# Nanobody substitutions against a DUF2188 domain-containing protein

The target is a DUF2188 domain-containing protein from Alphaproteobacteria.

Target sequence: MKDVQLQVQPASGGWWIECDPPIEPTFFHSGARAETVARNLAIHLSGAGHDVRVLIEDRANQGVATQRYFAL

Starting nanobody, numbered sequentially rather than by an antibody scheme: EVQLVESGGGTVQPGGSLRLSCEVSGTIVSRSVMGWDRQAPGKQRELVATIFPRGATRYADSVKGRFAISRDKDKNTVYLEMNNLKPEDTAVYYCDVFDLYPSDLDNLTSWGQGTQVTVSS

Folding the sequences together gives this model.
């Protein structure tokens, strides 16, 4: 069962990261930066025992990538 | 730039309690994902507690109900209250931070130098 879910979503003028458990809304002007931060957070949390799922959307709000990071 | 300084470690008997502190500079603890990790000799580092910006907490199963992570926004400090300590809790404990507002992408995660906790039987 996943402990954390991250979603990189488009917004007007940029991109933001949504997280469950909630974080403050984190806004980026670049989708590449948003994705890098989200994936690195997932790696950080999974290396320490969380199951993490990351969903990346495109400008049309369609999921274009999903990655699971398993706790071992 | 981001610096974390752990303190509060020591030697205690089984069943004892300790409170670890982590003073943070270079970022704001309430806007970051904060955590405590530990590493015992010959074992891999493991995350034991996490606190998210909005206050949600997560714990490793091995410490759940015994450890509590918290923070003090005014002092920019994170704590780990450890109760009912067991010999298997013996480890170096590290505070960590994941920066959600990075100025560059090379420095997302930082750790301190660690503080030793020893639970002697």
């Amino acid at each position: 069962m996943k402990d954390v879910q991250l979603q990189v979503q488009p917004a007007s003028g940029g991109w933001w990261i949504e997280c469950d458990p909630p974080i403050e809304p984190t806004f980026f002007h670049s989708g590449a930066r948003a994705e890098t931060v989200a994936r690195n957070l997932a790696i950080h949390l999974s290396g320490a025992g969380h199951d993490v799922r990351v969903l990346i959307e495109d400008r049309a709000n369609q999921g274009v990538a999903t990655q699971r990071y398993f706790a071992l | 730039e981001v610096q974390l300084v752990e303190s509060g470690g020591g030697t205690v008997q089984p069943g004892g309690s300790l409170r670890l502190s982590c003073e943070v500079s270079g970022t704001i603890v309430s806007r970051s994902v904060m955590g405590w990790d530990r590493q015992a000799p010959g074992k891999q580092r493991e995350l034991v507690a996490t606190i998210f910006p909005r206050g949600a907490t997560r714990y490793a199963d091995s410490v759940k109900g015994r450890f509590a992570i918290s923070r003090d926004k005014d002092k920019n400090t994170v704590y780990l209250e450890m109760n009912n300590l067991k010999p298997e809790d013996t480890a170096v404990y590290y505070c960590d931070v994941f920066d959600l507002y990075p100025s560059d992408l090379d420095n997302l995660t930082s750790w301190g130098q660690g503080t030793q906790v020893t639970v002697s039987s």

All structures and binding outcomes here are computed, and none has been checked by experiment.

## Y101F/D104Q/T109K

For Y101F/D104Q/T109K, predicted binding moves downward. In the nanobody's CDR3, Tyr101 rests against target Thr26, while Asp104 and Thr109 only graze target Arg33 and His44. The variant has no reliable docked position, so the loss can't be traced to one substitution. The starting sequence remains the working design.

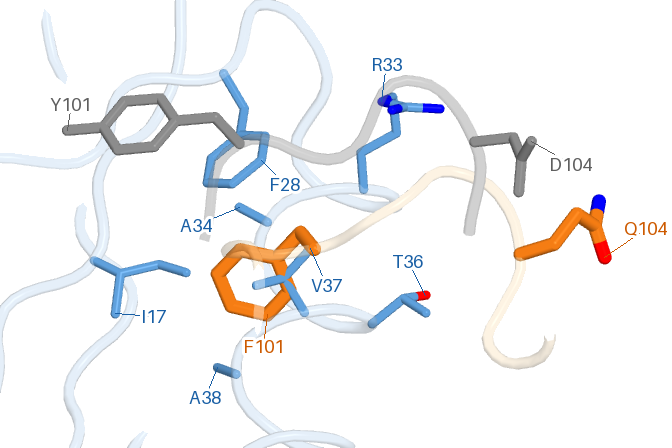
Y101F and D104Q overlaid on the earlier pose near target Arg33, Thr36 and Val37, with old side chains gray, new ones orange and target residues blue. Throughout, dashed lines are the polar contacts of just the one model drawn; the text counts only contacts that most of the models share.

## R58M

R58M is probably a better binder, going by the model. In CDR2, Arg58 lies against target Pro21 and His50, whereas methionine keeps His50 and reaches Asp3 and Val4. A flexible, uncharged chain may suit this partly nonpolar patch. The gain comes even though binder Arg54 loses its salt bridge to target Glu24, and this becomes the working design.

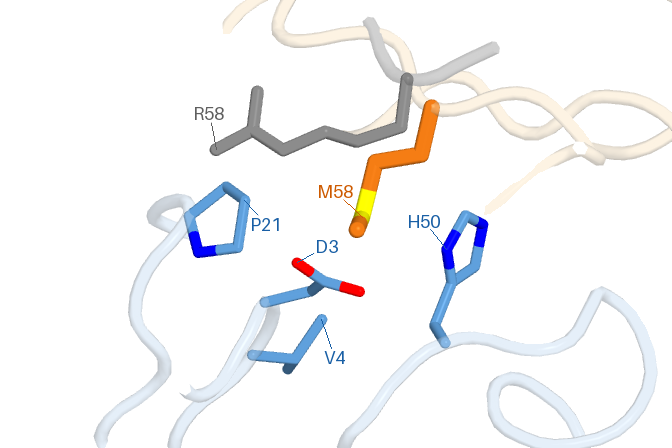
R58M with target Asp3, Val4, Pro21 and His50.

## R54L/M58N/V97L

The calculations predict that R54L/M58N/V97L weakens binding. Leu54 extends arginine's contact with target Pro22 to Ile23 and Glu24, and binder position 97 makes no lasting contact either way. The shorter, polar Asn58 keeps target His50 but loses Asp3 and Val4, a plausible cost. The set is dropped.

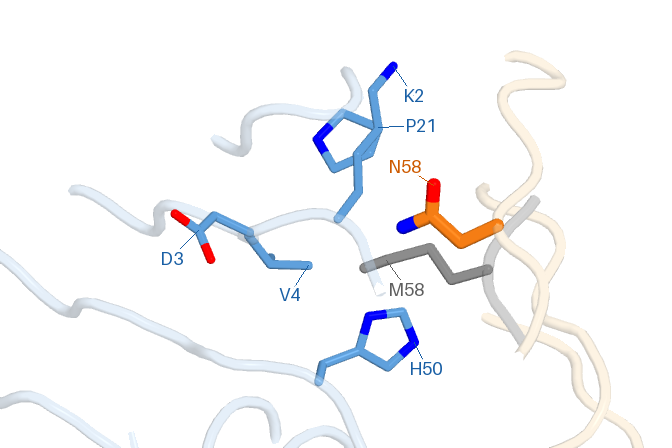
M58N with target Asp3, Val4, Pro21 and His50.

## Y59S/Y101L/L105G

With Y59S/Y101L/L105G, predicted binding falls steeply. Binder Tyr59 only brushes target His50, but Tyr101 touches Thr26 and hydrogen-bonds to the Pro25 backbone, and Leu105 leans on helix residues Arg33 and Thr36. Leucine can't make that side-chain bond, and glycine has no side chain to pack. Either could matter, but no dependable complex emerges, and none of these is kept.

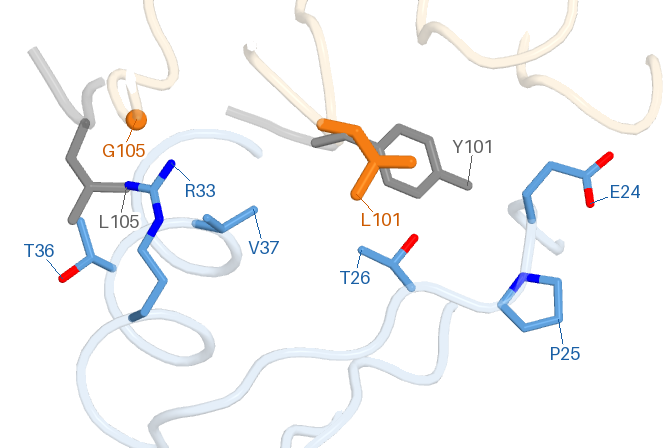
Y101L and L105G with target Pro25, Thr26, Arg33 and Thr36.

## T50N/P53D/D96E

T50N/P53D/D96E likely makes a worse binder in the model. Asp53 keeps proline's contact with target Ile23 and adds a hydrogen bond to the Glu24 backbone, while Glu96 preserves the bond to target His44. However, Asn50 loosens threonine's contact with target Leu45, and binder Met58 loses Asp3. Those losses, or a negative charge beside Glu24, may outweigh the additions. The working design stands.

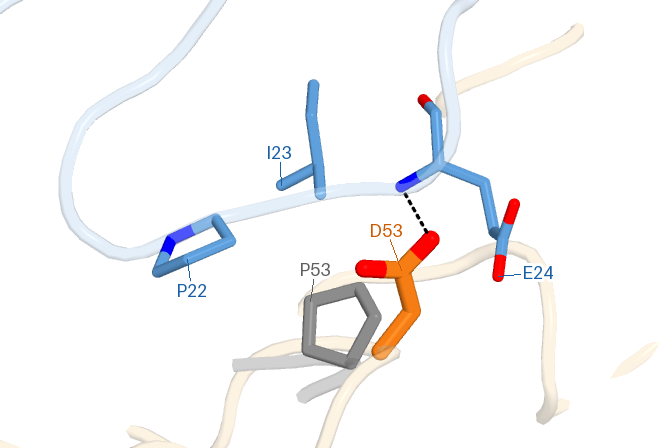
P53D with target Pro22, Ile23 and Glu24.

## P53S/R54L

P53S/R54L is predicted to strengthen binding. Ser53 retains target Ile23 and hydrogen-bonds to the Glu24 backbone without adding charge. Leu54 spans target Pro22, Ile23 and Glu24, where arginine meets only Pro22. Binder Phe52 also gains Cys19 and Ile23, and Met58 gains Pro21. CDR2 seems to fit this target loop more closely, and both substitutions carry forward with shared credit.

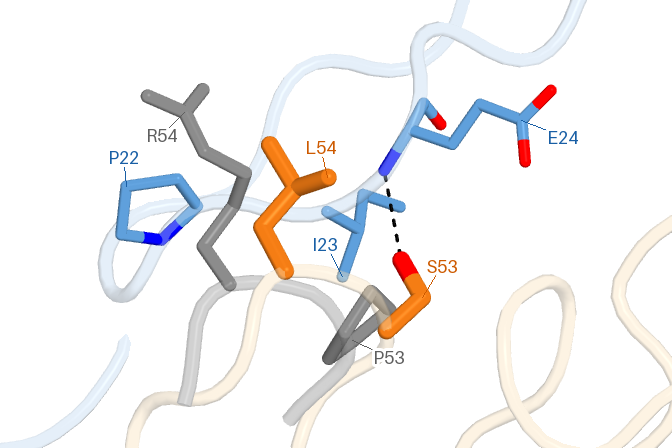
P53S and R54L with target Pro22, Ile23 and Glu24.

## S103Y

For S103Y, the predicted direction is sharply downward. Ser103 in CDR3 makes only glancing contact with target Arg33, and the tyrosine variant can't be placed with confidence. The ring may be hard to accommodate in this version of the loop, but the contacts don't establish that. Serine stays.

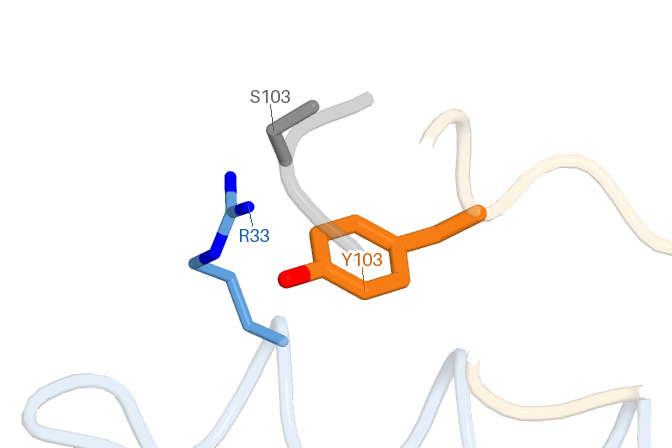
S103Y overlaid on the earlier pose beside target Arg33.

## S53N/F98V/L100F

S53N/F98V/L100F is expected to be a much worse binder. Binder Phe98 covers target Val37, Asn40, Leu41 and His44, a stretch of helix that valine is probably too small to span. The other substitutions enlarge Ser53 and Leu100, both beside target Ile23. Without a trustworthy pose these effects can't be separated, and all are discarded.

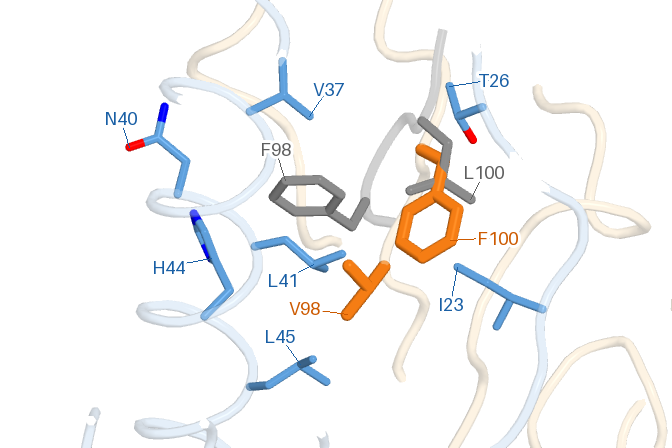
F98V and L100F with target Ile23, Val37, Asn40, Leu41 and His44.

## V97L/P102A/T109S

The model predicts stronger binding for V97L/P102A/T109S. Ser109 nestles against target His44 and hydrogen-bonds to it, where threonine only skims it, and Leu97 now just reaches the same residue. Ala102 keeps proline's backbone bond to target Arg33 but gives up Val37.

Framework Leu47 gains a backbone-to-backbone bond with target Ala48 and contacts with Gly49 and His50, while binder Val33 loses Leu41, and Thr50 and Phe52 lose Leu45. This suggests the nanobody settles differently along the helix. The whole set joins the working design.

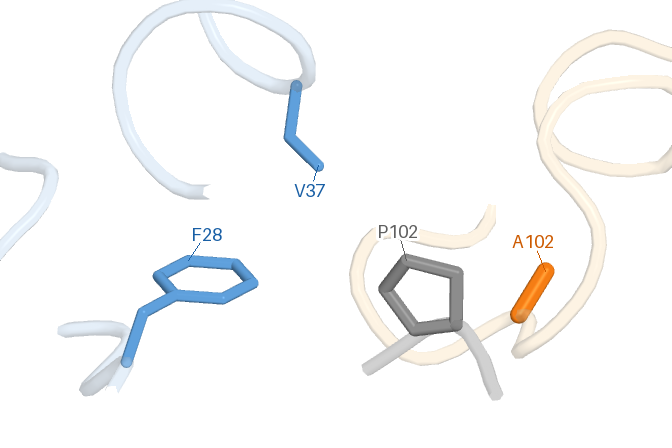
P102A with target Phe28 and Val37.

## V33I/M34V/S103Y

Predicted binding moves upward with V33I/M34V/S103Y. In CDR1, Val33 is barely within reach of target Ile23 and Leu45, while the larger Ile33 sits against Ile23 and Leu41, plausibly filling a hydrophobic gap. Binder position 34 has no consistent target contact before or after.

Tyr103 keeps the backbone bond that serine now makes to target Arg33. Since S103Y alone fared so badly earlier, its effect appears to depend on context, perhaps on having alanine next door at 102. All three are kept.

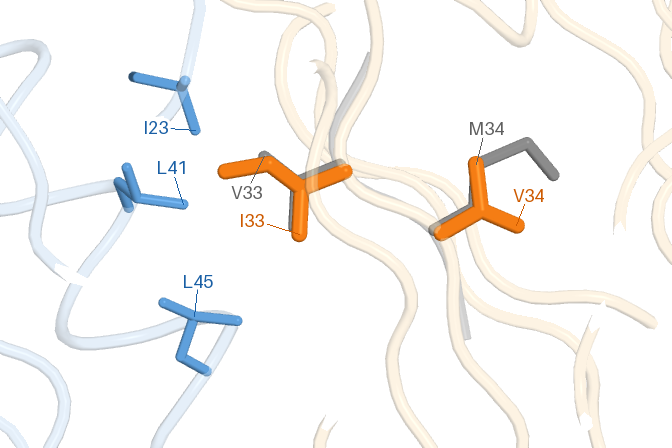
V33I and M34V with target Ile23, Leu41 and Leu45.

## L54R/Y103R/S109E

L54R/Y103R/S109E is probably a far worse binder, according to the prediction. The substituted positions keep their contacts with target Pro22 to Glu24, Arg33 and His44, and Arg54 even adds a salt bridge to Glu24. Elsewhere, binder Phe98 loses target Val37, and framework Trp111 loses Gly47 and Ala48. The new charges may disturb how the nanobody sits on the helix, and they aren't adopted.

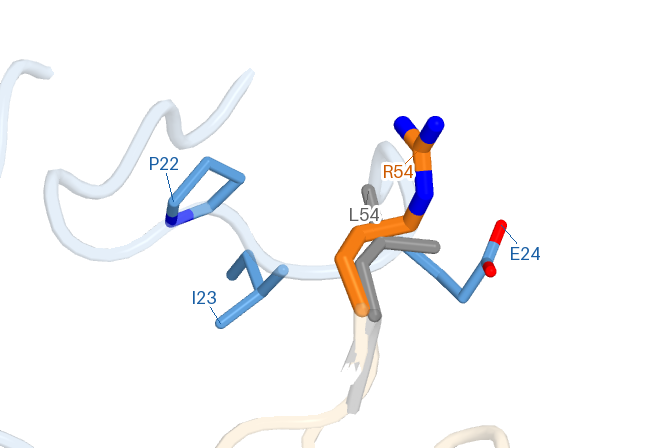
L54R with target Pro22, Ile23 and Glu24.

## T50I/S53W/S109P

T50I/S53W/S109P is predicted to weaken binding severely. Binder Thr50, Ser53 and Ser109 hydrogen-bond to target His50, the Glu24 backbone and His44, respectively. Every replacement removes a hydroxyl, and tryptophan adds considerable bulk. These are reasonable suspects, though no convincing complex is available to check them against. The working design is unchanged.

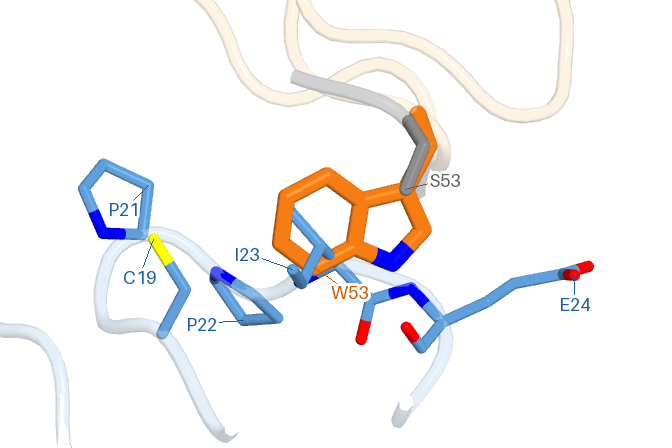
S53W overlaid on the earlier pose near target Pro21, Pro22, Ile23 and Glu24.

## Y101W

For Y101W, predicted binding shows no real movement. Binder Tyr101 by now only grazes target Glu24, while the larger tryptophan lies against Glu24 and Thr26. The extra contact brings no evident benefit, so tyrosine stays.

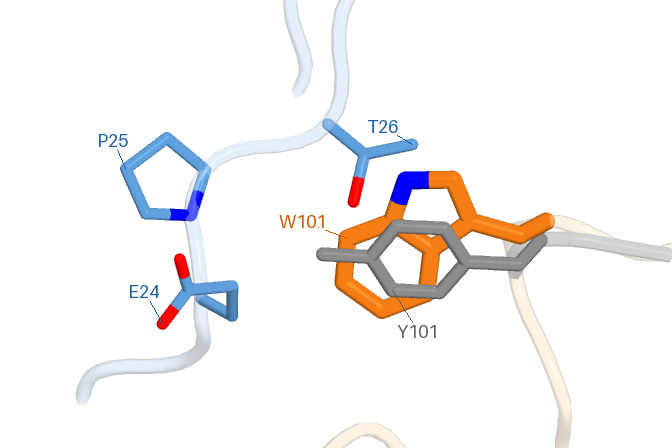
Y101W with target Glu24, Pro25 and Thr26.

## S53F

S53F comes out as a much worse binder in the model. Phenylalanine touches target Ile23 and Glu24 but loses serine's hydrogen bond to the Glu24 backbone, and binder Leu100 parts from target Thr26 and Val37. This lone substitution isolates position 53, where both the missing hydroxyl and the added bulk may be responsible. Ser53 is retained.

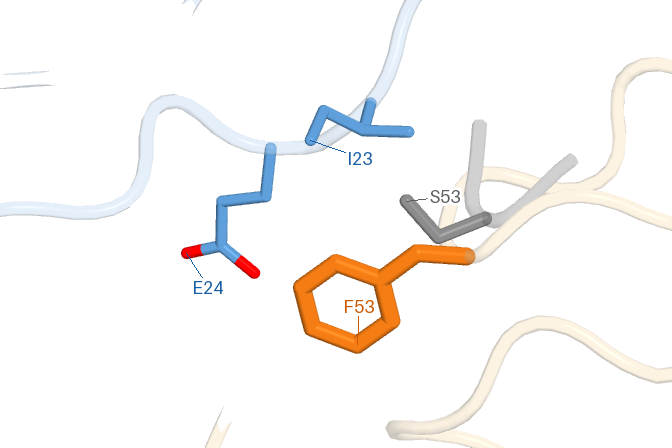
S53F with target Ile23 and Glu24.

## M58L

M58L is predicted to leave binding about the same. Leucine keeps methionine's contacts with target Pro21 and His50 but loses Lys2, and binder Leu100 loses target Val37. Either hydrophobic chain seems adequate here, and Met58 remains.

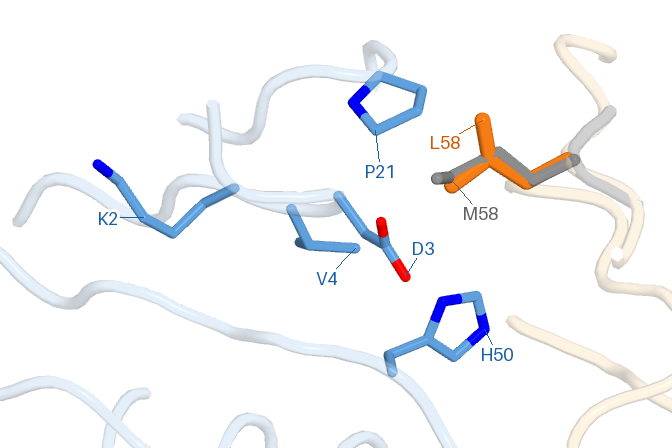
M58L with target Lys2, Pro21 and His50.

## T50R

With T50R, predicted binding holds roughly level. Arginine hydrogen-bonds to target His50 as threonine does, and its longer chain also lies along Leu45 and His50. Binder Leu47 picks up target Lys2. The added contact may merely offset the cost of confining a long, charged chain, and Thr50 is kept.

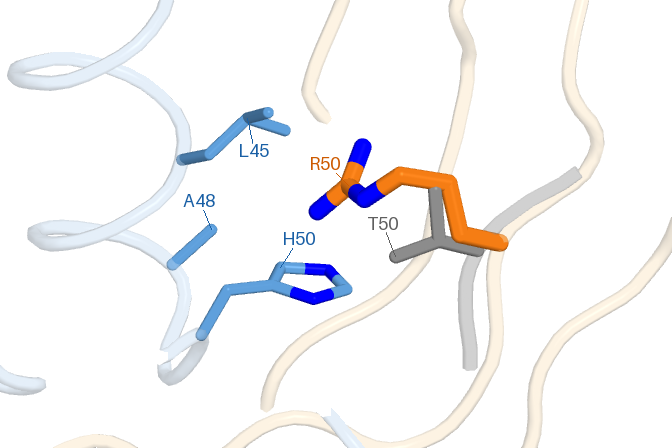
T50R with target Leu45, Ala48 and His50.

## S53P/A102P

S53P/A102P, which restores the starting prolines, is expected to bind far worse. Pro53 still meets target Ile23 but can't donate a hydrogen bond to the Glu24 backbone, and Pro102 loses alanine's backbone bond to target Arg33. Binder Phe52 also loses Val4, and Leu100 loses Thr26 and Val37. Proline's rigidity may no longer suit these loops, and neither reversion is kept.

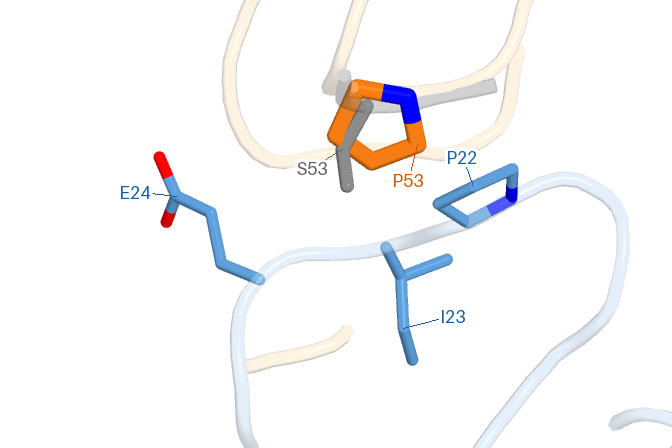
S53P with target Pro22, Ile23 and Glu24.

## S53P/L54R/M58R

The calculations predict weaker binding for S53P/L54R/M58R, which restores the starting CDR2. Pro53 again lacks the bond to target Glu24, Arg54 loses leucine's contact with that residue, and Arg58 keeps Pro21 but loses Lys2 and His50. Binder Phe52 loses target Ile23, and Leu100 loses Thr26 and Val37. The CDR2 substitutions apparently still help as a group, so the working design stands.

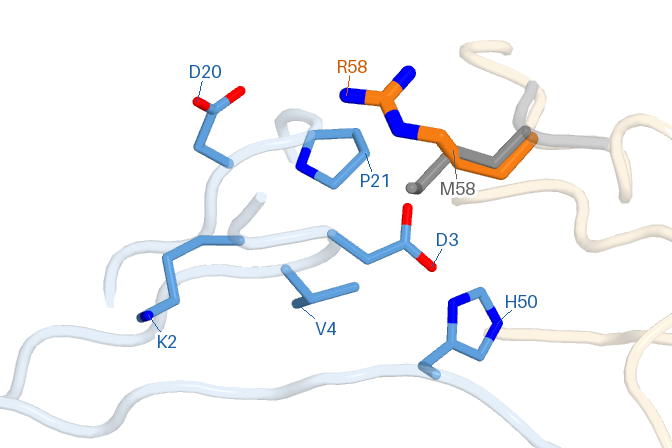
M58R with target Lys2, Pro21 and His50.

## What this target wants from a binder

The best design overall carries V33I/M34V/P53S/R54L/R58M/V97L/P102A/S103Y/T109S. It has a confidently modelled interface and is predicted to bind far better than the starting nanobody.

Final sequence: EVQLVESGGGTVQPGGSLRLSCEVSGTIVSRSIVGWDRQAPGKQRELVATIFSLGATMYADSVKGRFAISRDKDKNTVYLEMNNLKPEDTAVYYCDLFDLYAYDLDNLSSWGQGTQVTVSS

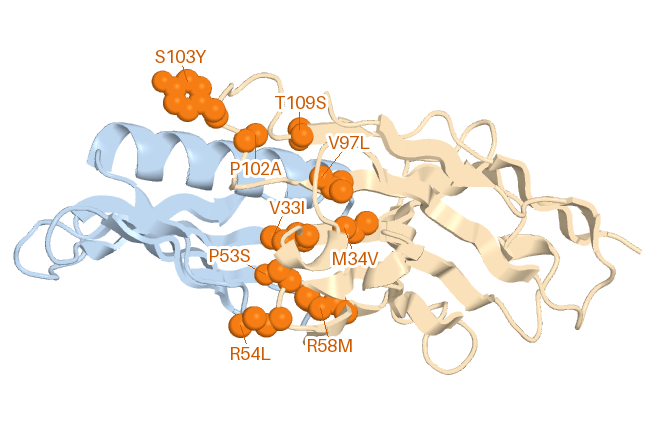
The final complex, with the target pale blue, the nanobody pale orange and side chains that differ from the start as orange spheres.

Around the target's Pro21 to Glu24 loop, the predictions favor hydrophobic side chains at binder Ile33, Phe52, Leu54 and Leu100, with methionine or leucine at 58. Among these, position 53 does best with a small, neutral hydrogen-bond donor, serine, directed at the Glu24 backbone.

Along the target helix from Arg33 to Ala48, they favor keeping aromatic Phe98 and nonpolar Leu105 and Leu108, with short polar Asp96 and Ser109 bonding to His44. Binder positions 102 and 103 hold target Arg33 through their backbones, and Tyr103 fares well only in designs that also have Ala102. Framework Leu47 and Trp111 cover the helix end, binder Thr50 bonds to target His50, and Asp61 pairs with target Lys2.

The predictions argue against bulk at 53 and against restoring the prolines at 53 and 102 together. Shrinking Phe98 or Leu105 and adding charges at 54, 103 and 109 also look risky, though these were only tried in combinations. Extra contact alone, as with Trp101 or Arg50, brings no predicted gain.